# Shaping a nanobody against KWG Leptospira

The target is KWG Leptospira, from an unclassified Chryseobacterium.

Target sequence: MPSFGMVEKEKEIIPIKYDGIGRFFGEGLVPAKVNEKWGFIDKKGKEVLPFKYDFAYKFSSGLACVEIDKKRGFIDKTGKVVIPIIYDETGAIFDNDEMEVEKDGRKFYIDKTGKEIE

Starting nanobody, numbered sequentially along the chain: QVQLVESGGGLVQAGGSLRLSCAASGSIVNIIVAGWYRQAPGKQREVVATSLTETITEYADSVKGRFTISRDNDKNTVDLQMNNLKPEDTADYYCRAIIEIPEDEVDDYWGQGTQVTVSS

The predicted pose of the binder on its target:
């Protein structure tokens, strides 16, 4: 039950540091938001990846979808960009190691390295 | 279901001490972040103390040096030791925690509150 005096859809809640938190851990990390930027914390609450993304999905199969300036790409658990942050649309989780993406009005599939699949 | 239940509130003279306790019960895997909030009559709820990790804490400036937050992850409790209490500490005190529950799920929980009244 929500606490007395709280209304979830209003933005007047003083955060317990994080302005948002992901619903699920993925591979030991959960997205967390500070000052409108997402990063990742572990199960002990320790910051693992910095709060610099406009949006972040949980890790799955070693990768997490992140967004910067309305473009999407994928990072690994060290924060290295594995799939460039250049796509207008992506999914969040690869299916059979494939994902449909959209860039400049064209939809196509990529693999986990970012290479286009015919 | 997870529940947070506060205890330890009451009436105390200025300069006195109280210890608030927050017990988390239910299907809990881990407490990630926990904190204490308070709301005085006619005022907005404010964060008082936060246990960000097992070892890192933060406090509101108005309570630094007087209040201490601690947690016991084996007992799933989060306590607030309040010393040198002042009339302006009078408020309803609420426990809040971000908790890992089964299947890697994370959720945010509030207690129902406990009232602290500090008389002059």
């Amino acid at each position: 039950m929500p606490s007395f005096g709280m209304v979830e859809k209003e933005k007047e809640i003083i955060p317990i540091k994080y302005d948002g938190i992901g619903r699920f851990f993925g591979e030991g990390l959960v997205p967390a938001k500070v000052n409108e930027k997402w990063g990742f914390i572990d199960k002990k609450g320790k910051e693992v990846l910095p709060f610099k993304y406009d949006f972040a999905y949980k890790f799955s199969s070693g990768l997490a979808c992140v967004e910067i300036d309305k473009k999407r790409g994928f990072i690994d658990k060290t924060g290295k960009v594995v799939i460039p942050i250049i796509y207008d649309e992506t999914g969040a989780i690869f299916d059979n190691d494939e994902m449909e993406v959209e860039k400049d009005g064209r939809k196509f599939y990529i693999d986990k390295t970012g290479k286009e699949i015919e | 279901q997870v529940q947070l239940v506060e205890s330890g509130g009451g009436l105390v003279q200025a300069g006195g001490s109280l210890r608030l306790s927050c017990a988390a019960s239910g299907s809990i895997v881990n407490i990630i972040v926990a904190g204490w909030y308070r709301q005085a009559p006619g005022k907005q709820r404010e964060v008082v103390a936060t246990s960000l990790t097992e070892t890192i804490t933060e406090y509101a400036d108005s309570v630094k040096g007087r209040f201490t937050i601690s947690r016991d992850n084996d007992k799933n409790t989060v306590d607030l030791q309040m010393n040198n209490l002042k009339p302006e500490d009078t408020a309803d005190y609420y426990c809040r925690a971000i908790i890992e529950i089964p299947e890697d799920e994370v959720d945010d929980y509030w207690g129902q509150g406990t009232q602290v009244t500090v008389s002059s």

All structures and outcomes described here are computed predictions about the interface, not measurements.

## CDR3 and CDR2 at the target surface

What does E100L+V106I do in CDR3, where both binder residues lie against target F25 and E100 forms a salt bridge with target K43? Predicted affinity decreases sharply. The binder shifts, and although I106 reaches target V30, L100 cannot pair with the lysine's charge, a plausible cost.

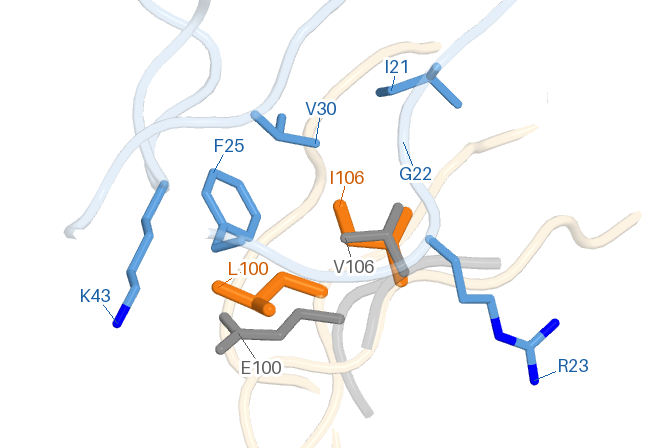
E100L+V106I near target R23, F25, V30 and K43, with old side chains gray, new ones orange and target residues blue. These views use one predicted model apiece and draw its polar contacts as dashes; the text counts only contacts that most of the models share.

How about T50R+I98V, given that binder T50 grazes target I16 and binder I98 rests on target I16 and I21? Predicted binding is greatly reduced. No reliable complex emerges, so contacts cannot explain the loss, and the starting design remains the parent sequence.

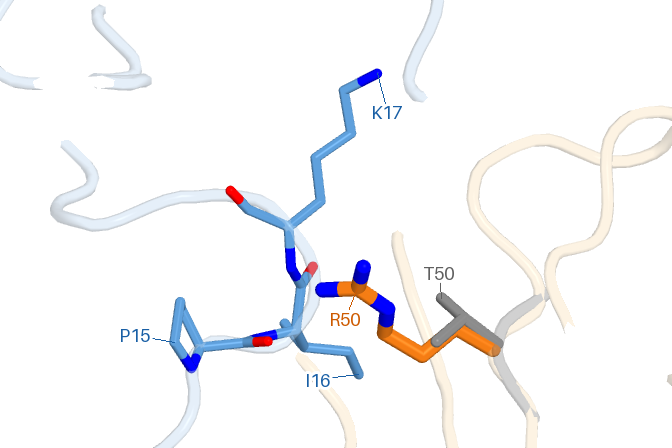
T50R overlaid beside target P15, I16 and K17.

In CDR2, binder L52 leans on target K17 and binder T53 on target G45, so what follows from L52N+T53H? Predicted affinity increases, and this mutant becomes the parent sequence. Both new residues hydrogen-bond to the backbone of target K44, and the repositioned binder adds a salt bridge from its E54 to that lysine. Polar partners seem to suit this loop, though neither substitution is tested alone.

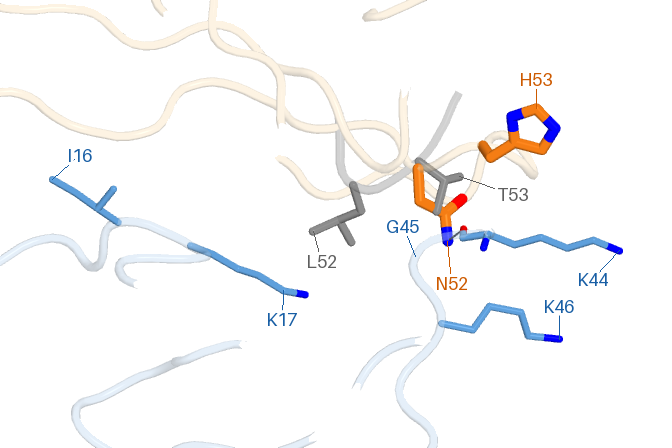
L52N+T53H with target K17, K44, G45 and K46.

## Around target R23, K43 and K44

Binder E100 meets target F25 and K43, while binder E103 only brushes target F24; how does E100D+E103K fare? It is predicted to weaken binding. D100 keeps the salt bridge but no longer lies along K43, and binder E105 loses its bridge to target R23. Shorter reach and added positive charge near a basic surface may both matter.

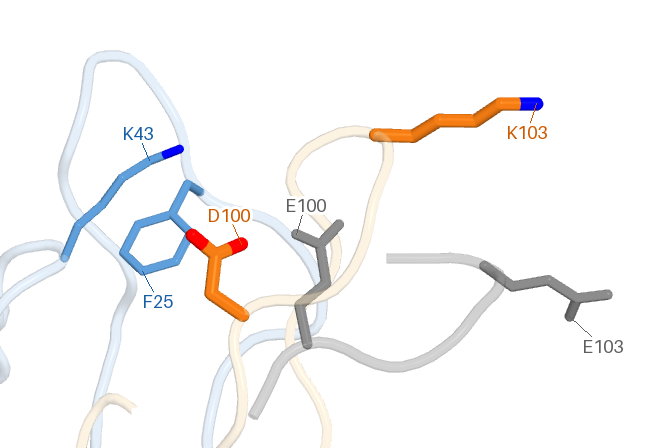
E100D+E103K beside target F25 and K43.

What of E100D+V106A+D108H, which shortens the same glutamate and replaces binder V106, set against target F25, and D108, at the edge of target I21? The combination is predicted to be very damaging. The complex cannot be modelled with confidence; perhaps alanine covers too little of the aromatic ring.

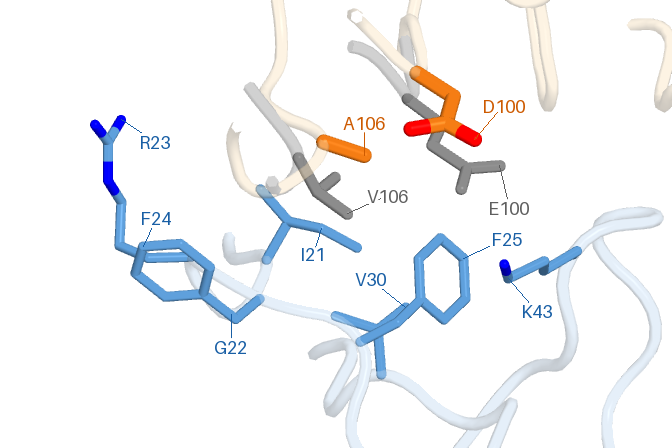
E100D+V106A overlaid near target R23, F25 and K43.

Binder N52 hydrogen-bonds to target K44, binder E54 pairs with target K44 and K46, and binder E58 skims target K17. What happens with N52L+E54G+E58D? Predicted binding is reduced. L52 still touches target G45 and D58 remains peripheral, but the hydrogen bond and salt bridges vanish, probably loosening the hold on this lysine-rich loop.

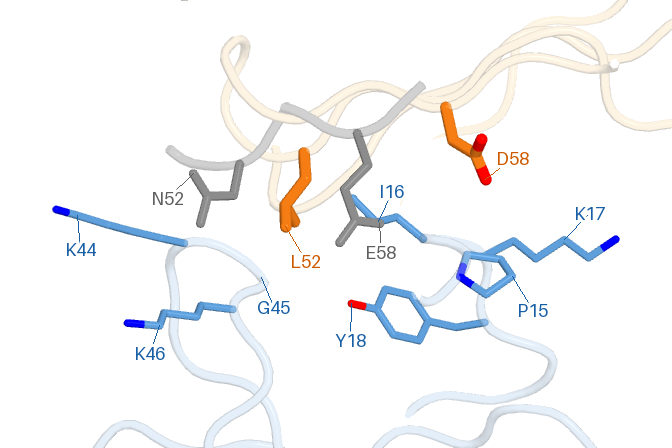
N52L+E58D among target I16, K17, K44 and G45.

How does N52E+E100S+E105S compare, when the old residues engage target K44, K43 and R23, respectively? Predicted affinity decreases steeply. The binder moves and E52 finds a salt bridge with target K17, but the serines give up those to K43 and R23. The new charge pair apparently cannot make up for them.

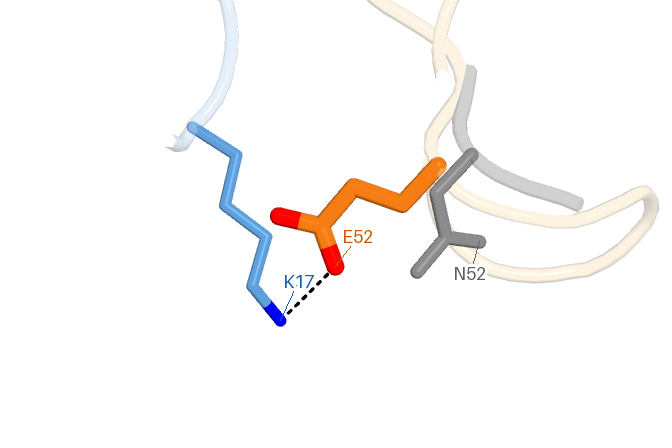
N52E, superimposed beside target K17.

Binder N30 hydrogen-bonds to the backbone of target K43, binder I32 touches target F25, and binder E105 pairs with target R23. Where does N30G+I32L+E105T lead? It is predicted to weaken binding considerably. In the shifted complex, L32 reaches both F25 and K43, but G30 has no lasting partner and T105 forms no salt bridge. The polar losses may outweigh the extra nonpolar contact.

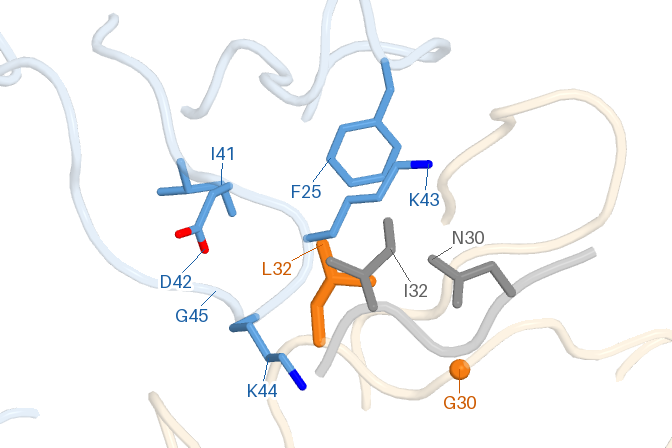
N30G+I32L near target F25 and K43.

What about N52K+I98L+D104L? In the parent sequence, N52 bonds to target K44, I98 sits against target Y18 and I21, and D104 holds target F25 and K43. Predicted binding is much reduced, with no dependable structure to inspect. Adding a lysine and removing an acid near target lysines could be unfavorable, as could reshaping position 98.

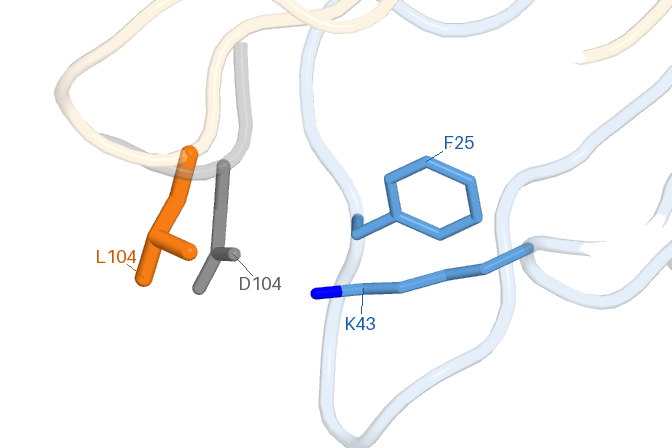
D104L overlaid beside target F25 and K43.

## Target K17, Y18 and the neighboring loops

Binder V33 contacts target Y18, and binder E103 hardly reaches target F24; what does V33F+E103G bring? Predicted binding is improved, and both substitutions enter the parent sequence. F33 spans target K17 and Y18, G103 stays marginal, and binder N52 gains a hydrogen bond to the backbone of target G45. A ring lying against tyrosine and the hydrocarbon stem of lysine is a likely benefit, although the glycine may contribute.

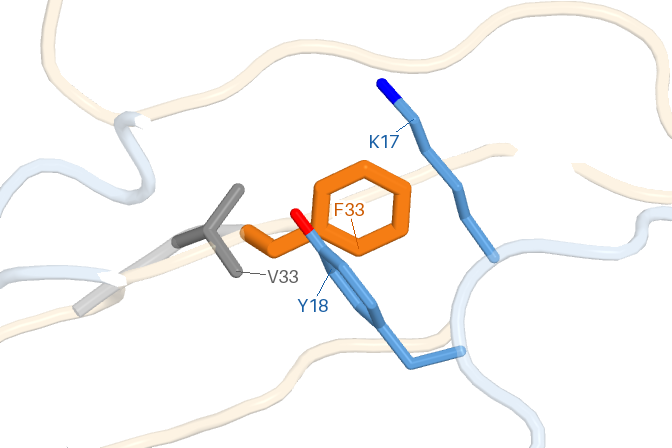
V33F with target K17 and Y18.

What comes of H53T+I101L, where binder H53 shares a backbone hydrogen bond with target K44 and binder I101 has no consistent partner? Predicted binding is essentially unchanged, and the parent sequence stays. T53 touches K44 without that bond, and L101 remains unengaged, suggesting that the histidine is dispensable.

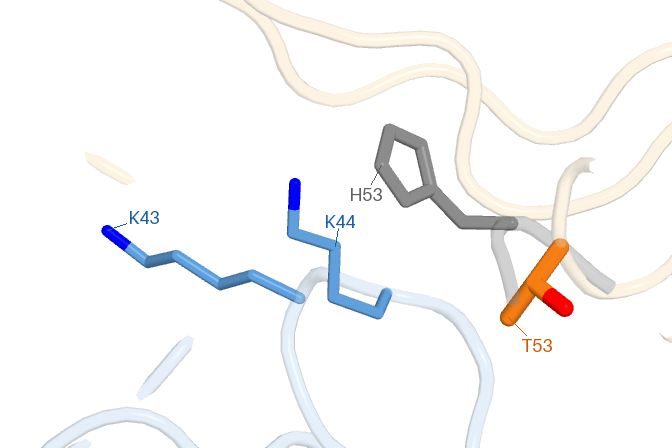
H53T beside target K43 and K44.

How does the complex respond to I98H+G103V+E105D? Binder I98 adjoins target Y18 and I21, binder G103 lies near target F24, and binder E105 pairs with target R23. Predicted affinity decreases greatly, and no convincing arrangement is found. A polar histidine may fit the hydrophobic patch poorly, but its effect is not isolated.

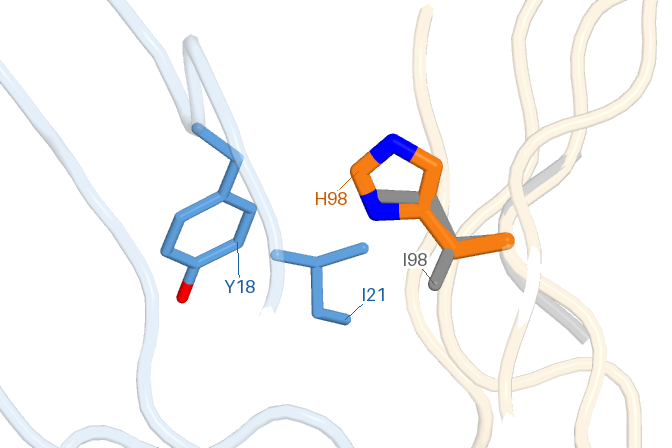
I98H with target Y18 and I21.

And I28V+H53T+T57S, in which only binder H53, bonded to target K44, starts with a persistent contact? This mutant is predicted to strengthen binding and becomes the parent sequence. T53 now rests on target G45, binder N52 loses its hold there, and V28 and S57 make no stable contact. These changes do not explain the gain.

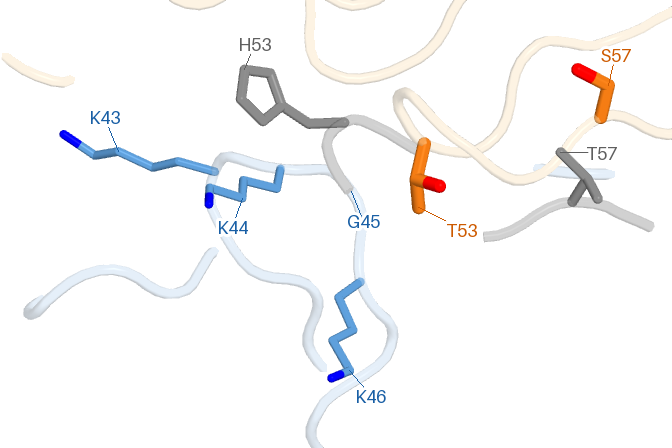
H53T+T57S near target K43, K44, G45 and K46.

Binder N30 bonds to target K43, binder F33 covers target K17 and Y18, and binder N52 now touches the target only lightly. What does N30R+F33V+N52L do? It is predicted to be highly damaging. R30 brings positive charge close to K43, the binder shifts, and its R96 loses hydrogen bonds to the backbone of K17 and Y18. Both repulsion and the missing ring are possible causes.

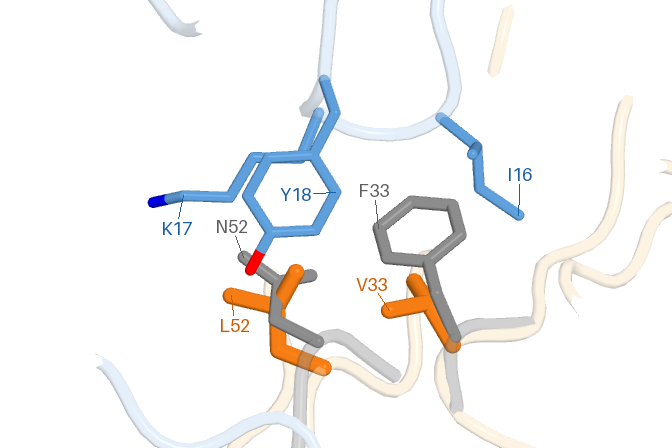
F33V+N52L, superimposed near target I16, K17 and Y18.

What is the effect of F33W+E105D+V106G, whose original residues lie against target K17 and Y18, F24, and F25, respectively? Predicted binding is severely reduced, and the binder's placement is uncertain. Tryptophan may be too bulky, while glycine removes a nonpolar side chain and could loosen the backbone that bonds to target R23.

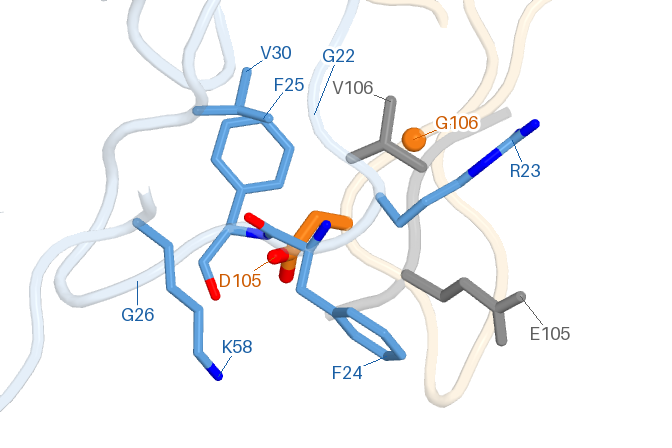
E105D+V106G overlaid near target R23, F24 and F25.

## The base of CDR3 and its surroundings

Binder R96 hydrogen-bonds to the backbone of target K17 and Y18, and binder I98 nestles against target Y18 and I21. How does R96T+I98L turn out? Predicted affinity decreases markedly, leaving no trustworthy model of the contacts. Threonine is probably too short to reach that backbone, and leucine branches differently from isoleucine.

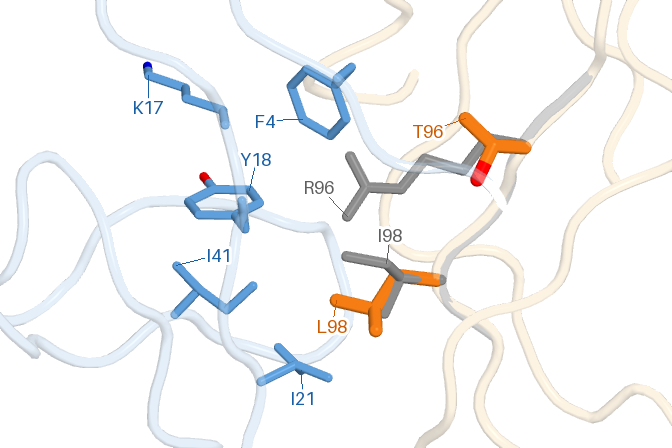
R96T+I98L overlaid beside target K17, Y18 and I21.

What if F33V+N52L is made with binder N30 intact, replacing just the ring on target K17 and Y18 and the loosely engaged asparagine? The pair is predicted to weaken binding greatly. V33 meets target I16 and Y18, L52 meets K17, and the displaced binder again loses the hydrogen bonds from R96. The earlier loss therefore does not require N30R; F33, N52 or both may keep the binder aligned.

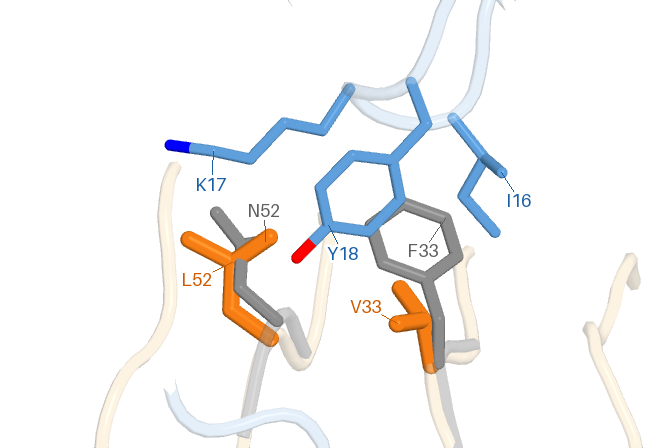
F33V+N52L in an overlay with target I16, K17 and Y18.

With binder R96 bonded to the target backbone and binder E105 against target F24, what results from R96Y+E105K? Predicted binding is reduced. Y96 settles on target I16 and K105 stays by F24, but the binder moves, separating its I98 from target I21. Tyrosine's nonpolar contact seems an incomplete replacement for arginine's hydrogen bonds, though the charge reversal may also cost something.

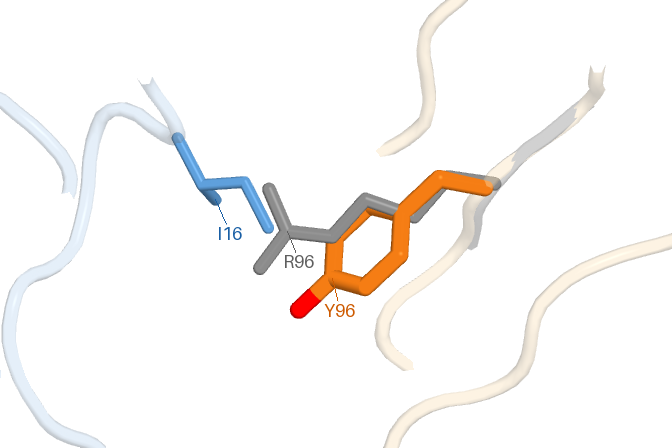
R96Y, superimposed beside target I16.

How does N52Y+I98Q+E100F perform, given binder N52's faint contacts, I98's place on target Y18 and I21, and E100's salt bridge with target K43? It is predicted to be strongly damaging, and no bound arrangement is credible. A polar group on the hydrophobic patch and the loss of an acid beside lysine are reasonable suspects.

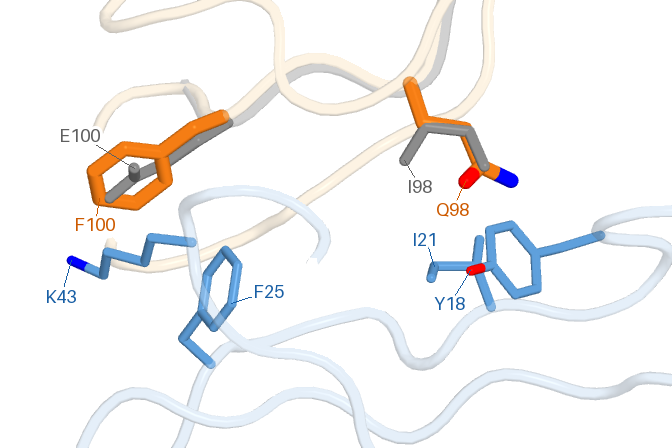
I98Q+E100F overlaid near target Y18, I21, F25 and K43.

## The interface as a whole

The best design carries I28V+V33F+L52N+T57S+E103G, with position 53 back at threonine, and its predicted binding is greatly improved over the start.

Final sequence: QVQLVESGGGLVQAGGSLRLSCAASGSVVNIIFAGWYRQAPGKQREVVATSNTETISEYADSVKGRFTISRDNDKNTVDLQMNNLKPEDTADYYCRAIIEIPGDEVDDYWGQGTQVTVSS

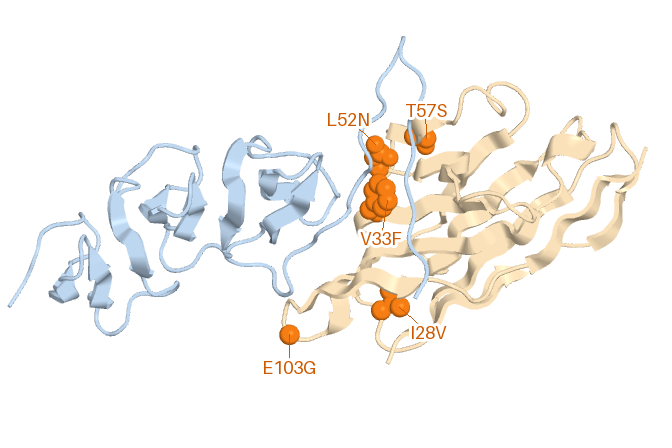
The final complex, with the target pale blue, the binder pale orange and side chains that differ from the start as orange spheres.

The predictions favor a binder that covers the target's aromatic residues and offers acids to the basic residues beside them. Around target K17, Y18 and I21, that means phenylalanine at binder position 33, isoleucine at 98 and an arginine at 96 to reach the backbone. Around target F25, it means nonpolar I32 and V106 on the binder, with E100 and D104 pairing with target K43 and D107 with target R23. Binder D104 and V106 also fasten CDR3 through backbone hydrogen bonds. Asparagine is favored at 30 and 52, while 53 accepts threonine or histidine.

The predictions argue against removing or shortening the contacting CDR3 acids, adding positive charge near target lysines, shrinking binder F33 or V106, and replacing binder R96 or I98. Because every mutant combines substitutions, these preferences are better supported as a pattern than at any single position.